# Designing a nanobody against a DUF4440 protein

The target is a DUF4440 domain-containing protein from Chloroflexota.

Target sequence: MDWVRFMNAGDVERLGSLFMPAAVWIPKDEPALEGWGAISGWFQRVFGSYQYQLSVSDPVVRFAGDWAVESARVLTIVAPLDGTESSTHNGAYTIIWRRRDDELWAIDRYIDDSG

Starting nanobody, numbered sequentially like the target: QVQLQESGGGLVMTGGSLRLSCAVSGRTSNVYAMAWFRQAPGKEREFVSGMLDFIGYTYSADSVKDRFTISRDKTKNTVYLQMNSLKPEDTAVYYCAAREGGEVTYRFDPDDVDYWGQGTQVTVSS

Predicted starting complex, target first:
């Protein structure tokens, strides 16, 4: 899964290739981030302080024309770069994808949830 | 229409390996899931391993987990099943399967499959 791989690598530039310019990300326990500018700012801030390790299980995708809804369970390990204790989180997410004219899919909405 | 053609089956000794291939042709733009099923003599067709191409997610049945790996070469329009550490109970006809859009998960029962290949025989001798 590309978005998981890029998250785990802290690769903001490659993550940017997956988001619609007007995408909205709703992080767990934080205000919604509207547009790639706000979303990339969030990624740059957290990847400057933390290493993420995501493991996805039981994905389901429902297609409706040029739209798709992905839901899954996720295990997230967040390791501070300063070497302090890591935290482990079980949760779920929903991604609303949109199919572009070049047949590539991009994230329109990303919604983090505790499950 | 989507056409699926399996190859790579044959006779192999216990502990051996095989790689099955499934050539995919036709109108594939709405094919979002690919899978391998198998059917042993006198048994129902069962799920082996599948993938959601859309998100690159793969899953294998518990009985073949860690021994069988599904993969795809998009440039050749080919889906593979790498089978390692083969056992006599893996003897079956192996079928490539495809699902079109609508409501898709990474695995379903045989009744949810939209396209089947003709199958390839795998025989594992003891």
């Amino acid at each position: 899964m590309d978005w998981v791989r890029f998250m785990n690598a802290g690769d903001v530039e490659r993550l940017g290739s997956l988001f619609m310019p007007a995408a909205v990300w709703i992080p767990k326990d934080e205000p919604a981030l509207e547009g790639w500018g706000a979303i990339s700012g969030w990624f740059q801030r957290v990847f400057g302080s933390y290493q993420y390790q995501l493991s996805v299980s039981d994905p389901v995708v429902r297609f409706a024309g040029d739209w798709a809804v992905e839901s899954a369970r996720v295990l997230t390990i967040v390791a501070p770069l300063d070497g302090t204790e890591s935290s482990t989180h079980n949760g779920a997410y929903t991604i609303i994808w949109r199919r572009r004219d070049d047949e590539l899919w991009a994230i329109d909405r990303y919604i983090d949830d505790s499950g | 229409q989507v056409q699926l053609q399996e190859s790579g089956g044959g006779l192999v000794m216990t502990g051996g390996s095989l790689r099955l291939s499934c050539a995919v042709s036709g109108r594939t733009s709405n094919v979002y899931a690919m899978a391998w099923f198998r059917q042993a003599p006198g048994k129902e067709r069962e799920f082996v391993s599948g993938m959601l191409d859309f998100i690159g997610y793969t899953y294998s049945a518990d009985s073949v987990k860690d021994r069988f790996t599904i993969s795809r070469d998009k440039t050749k329009n080919t889906v593979y099943l790498q089978m390692n550490s083969l056992k006599p109970e893996d003897t079956a006809v192996y079928y490539c399967a495809a699902r079109e859009g609508g409501e898709v998960t990474y695995r379903f029962d045989p009744d949810d499959v939209d396209y089947w290949g003709q199958g390839t025989q795998v025989t594992v001798s003891s």

All structures and binding effects here are computational predictions, with no experimental measurements behind them.

## The CDR loops along the target's strand

The mutant with L52I and G102E is predicted to bind about as tightly as the starting design. In CDR2, I52 rests against target P59, which leucine only grazed. In CDR3, E102 keeps glycine's hydrogen bond to target F63, a bond between backbones that needs no particular side chain. Neither replacement is kept.

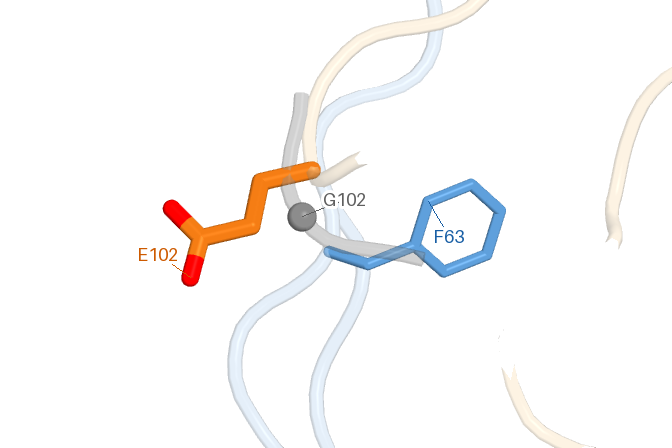
G102E beside target F63, with the old side chain gray, the new one orange and target residues blue. Only one of the repeated predictions is pictured each time, with dashes for its possible hydrogen bonds; the text follows the consensus of the predictions, so the two can differ.

If the binder takes Y32R and Y106S, its complex is predicted to form more readily. In CDR1, R32 still lies against target F63 but lacks tyrosine's hydrogen bond to target R99. S106, in CDR3, gives up tyrosine's contacts with target D58 and P59. These losses don't explain the gain, but the mutant becomes the best design so far.

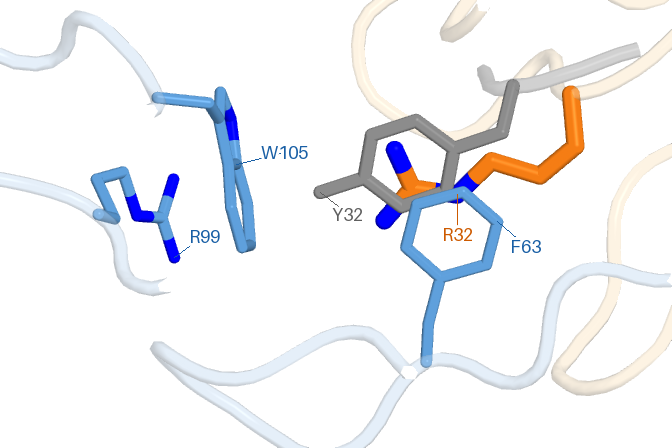
Y32R with target F63, R99 and W105.

Next to that design, the mutant with L52N and Y57H is expected to bind far worse. Previously, L52 touched target P59, while Y57 covered target M1, V56 and P59 and hydrogen-bonded to the V56 backbone. More polar side chains may suit this greasy patch poorly, but the mutant has no reliable modelled position to inspect.

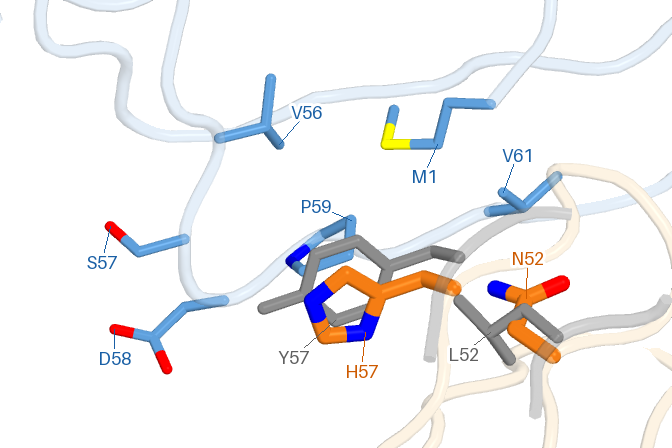
Y57H and L52N with target M1, V56, P59 and V61.

## CDR1 and the charged patch

S29R with L52I gives tighter predicted binding than the best design so far. Serine had no lasting contact, whereas R29 forms salt bridges with target D66 and E103 and lies against target R99, hydrogen-bonding to it through the backbone. The acidic partners plausibly offset that neighboring positive charge. I52 reaches target V61 as well as P59. L52I brought no gain alongside G102E, which hints that the arginine matters more. Both replacements carry forward.

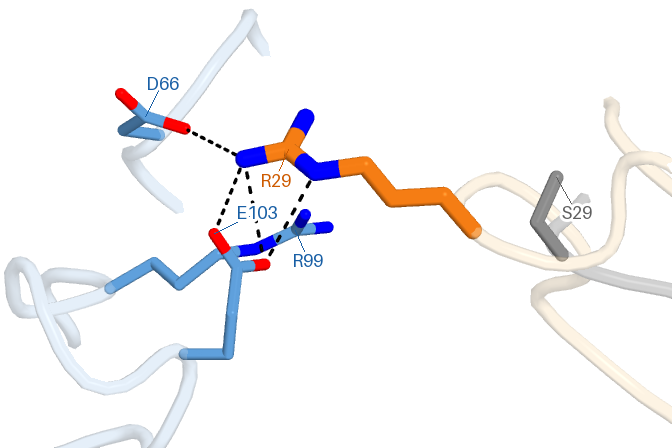
S29R with target D66, R99 and E103.

## CDR2 and the hydrophobic face

With I55G and G102E, the complex is expected to form far less readily. I55 sat against target E70 and W97, while glycine offers only a backbone hydrogen bond to target D2. E102 again preserves the bond to target F63, so the missing isoleucine side chain is the likelier cause.

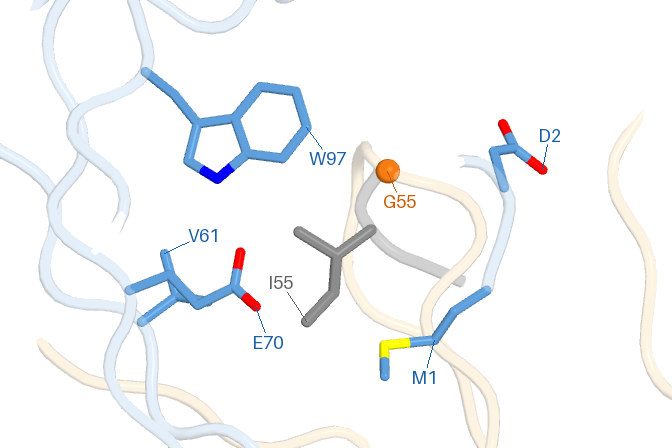
I55G with target D2, E70 and W97.

The mutant with F54Q and G56N binds far worse in the model than the best design so far. F54 nestled among target F63, A68, W97 and W105, and glutamine reaches only F63 and W105. N56 adds hydrogen bonds to target M1 and D2, which apparently cannot replace an aromatic ring among nonpolar neighbors.

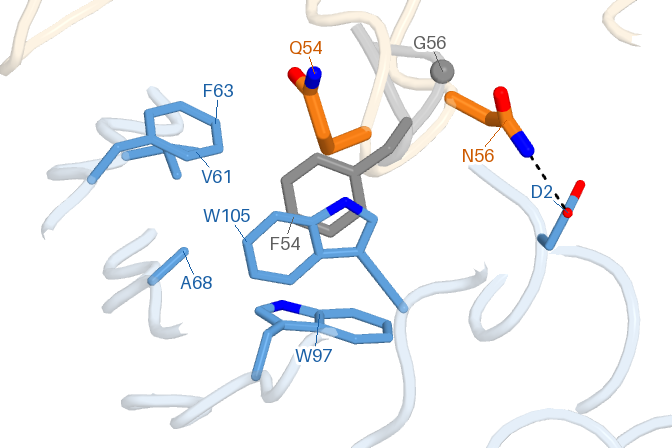
F54Q and G56N with target D2, F63, A68, W97 and W105.

R29G with F54V gives weaker predicted binding. Glycine forfeits the salt bridges to target D66 and E103. Valine is hydrophobic but short, and it too misses target A68 and W97. Greasiness alone may not be enough at binder position 54, though either replacement could account for the drop.

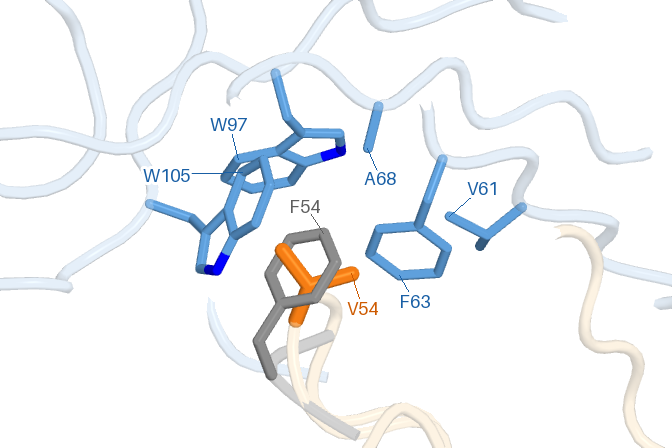
F54V with target F63, A68, W97 and W105.

Given F54S and T105M, the binder is predicted to form its complex far less readily. M105, in CDR3, touches target V60 just as threonine did. Serine loses target A68 and W97, again suggesting that this hollow needs a ring to fill it.

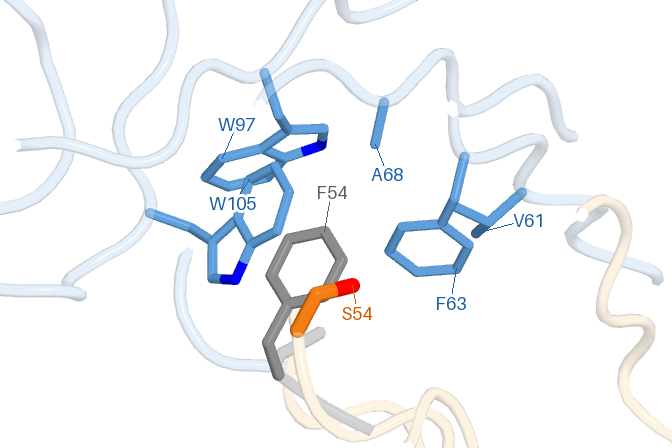
F54S with target F63, A68, W97 and W105.

Against the best design so far, the mutant with I55M and Y57Q is expected to bind far worse. Methionine keeps target E70 but loses W97. Glutamine merely brushes target M1 and V56 and leaves P59, probably a poor substitute for tyrosine's broad, flat surface.

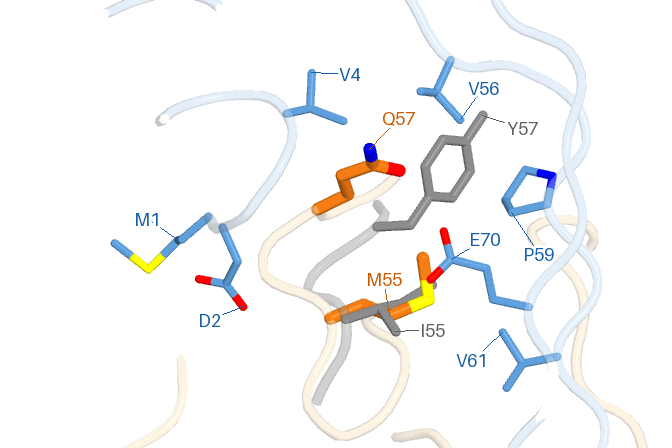
I55M and Y57Q with target M1, V56, P59 and E70.

## Side chains around the hydrophobic face

The mutant with R32Y and E103D is predicted to bind more weakly. The restored tyrosine touches target F63, as arginine did, and the shorter D103 keeps glutamate's contact with target V60 and salt bridge to target R62. However, binder G102 loses its backbone bond to target F63, so a small shift in CDR3 may be responsible.

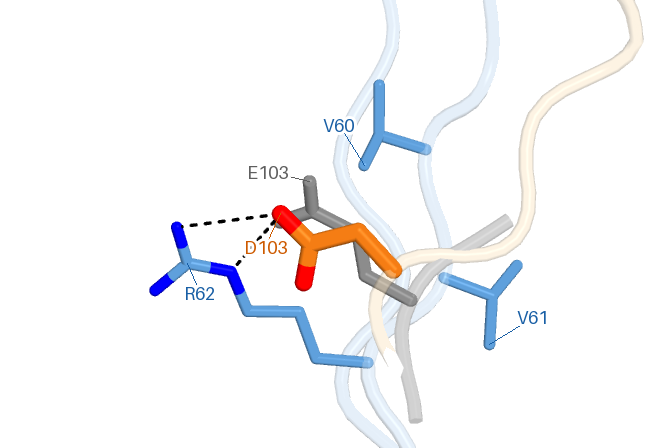
E103D with target V60, V61 and R62.

If the binder takes R29F and R99I, the modelled complex forms less readily. The binder's own position 99, in CDR3, makes no lasting target contact with either residue. F29 makes none either, abandoning the salt bridges to target D66 and E103. As with glycine, this suggests that charge is what counts here.

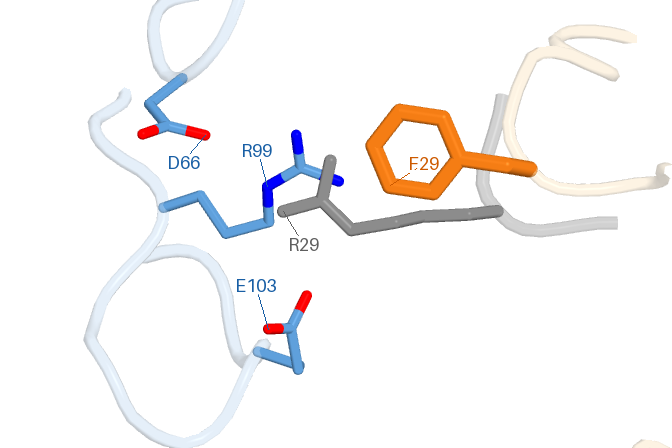
R29F with target D66, R99 and E103.

Next to the best design so far, the mutant with F54W and E103F is expected to bind far worse. Tryptophan may be too bulky for the hollow by target A68 and W97, and F103 cannot form glutamate's salt bridge with target R62. Both ideas are tentative, because the prediction cannot place this binder with confidence.

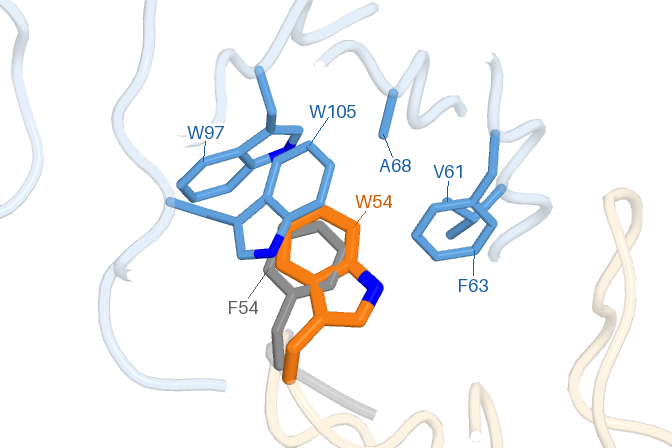
F54W with target F63, A68, W97 and W105.

R32M with I52Y gives far weaker predicted binding. M32 still touches target F63, and Y52 keeps target P59 and V61 while adding a hydrogen bond to the P59 backbone. Yet binder I55 loses target E70 and binder Y57 loses target V56, so the larger ring may be crowding CDR2.

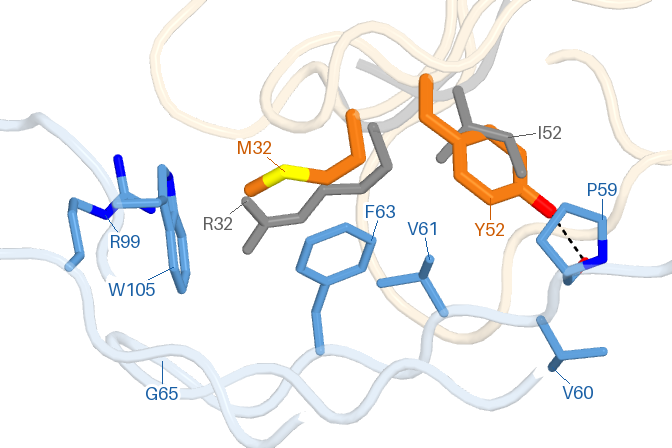
R32M and I52Y with target P59, V61, F63 and R99.

## CDR3 against the strand edge

With G102F and T105N, the complex is predicted to form more readily. F102 retains the backbone bond to target F63, and N105 touches target V60 as threonine did. Binder I55 trades target W97 for V61, but the contacts offer no clear reason for the gain. This mutant becomes the best design so far.

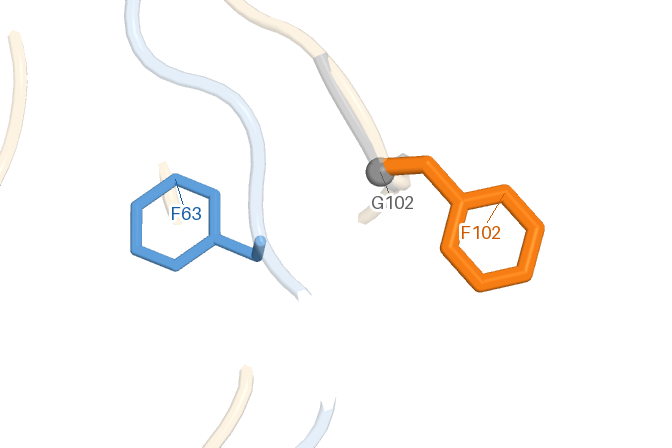
G102F beside target F63.

Compared with it, the mutant with E103L and V104I binds worse in the model. I104 keeps valine's backbone bond to target V61 and adds contact with target F63. Leucine still touches target R62 but loses the salt bridge, and both it and binder N105 lose target V60. The extra nonpolar contact seems too little compensation.

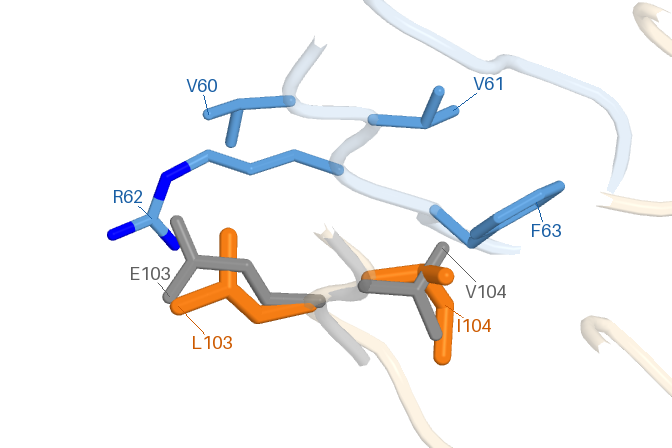
V104I and E103L with target V60, V61, R62 and F63.

## What this target wants

The best design overall carries S29R, Y32R, L52I, G102F, T105N and Y106S. It has a confidently modelled interface and is predicted to bind far better than the start.

Final sequence: QVQLQESGGGLVMTGGSLRLSCAVSGRTRNVRAMAWFRQAPGKEREFVSGMIDFIGYTYSADSVKDRFTISRDKTKNTVYLQMNSLKPEDTAVYYCAAREGFEVNSRFDPDDVDYWGQGTQVTVSS

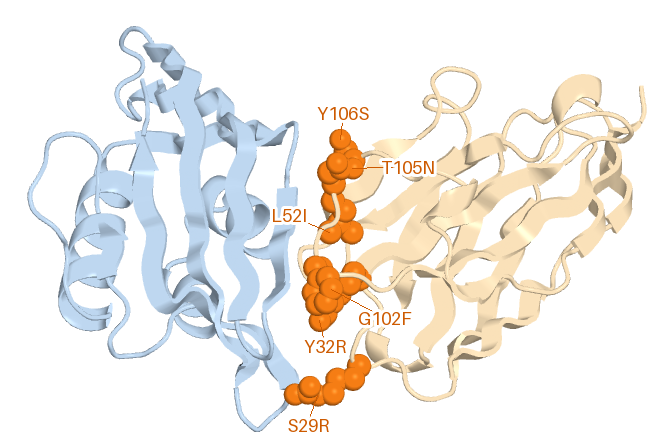
The whole final complex, with the target pale blue, the binder pale orange and side chains that differ from the start as orange spheres.

Since every mutant pairs replacements, preferences at single positions are inferences. In CDR2, the predictions favor a hydrophobic core: F54 among target F63, A68, W97 and W105, I55 against target V61 and E70, Y57 across target M1, V56 and P59, and a compact aliphatic residue at 52.

Around that core, they favor matched charges, with binder R29 facing target D66 and E103, and binder E103 facing target R62. Arginine also appears to suit binder position 32, beside target F63. CDR3 holds the strand edge through backbone bonds from F102 and V104 to target F63 and V61, with N105 against target V60.

The predictions argue against resizing F54, replacing I55 or Y57, putting a polar or bulky residue at 52, or removing the charge at binder position 29 or 103.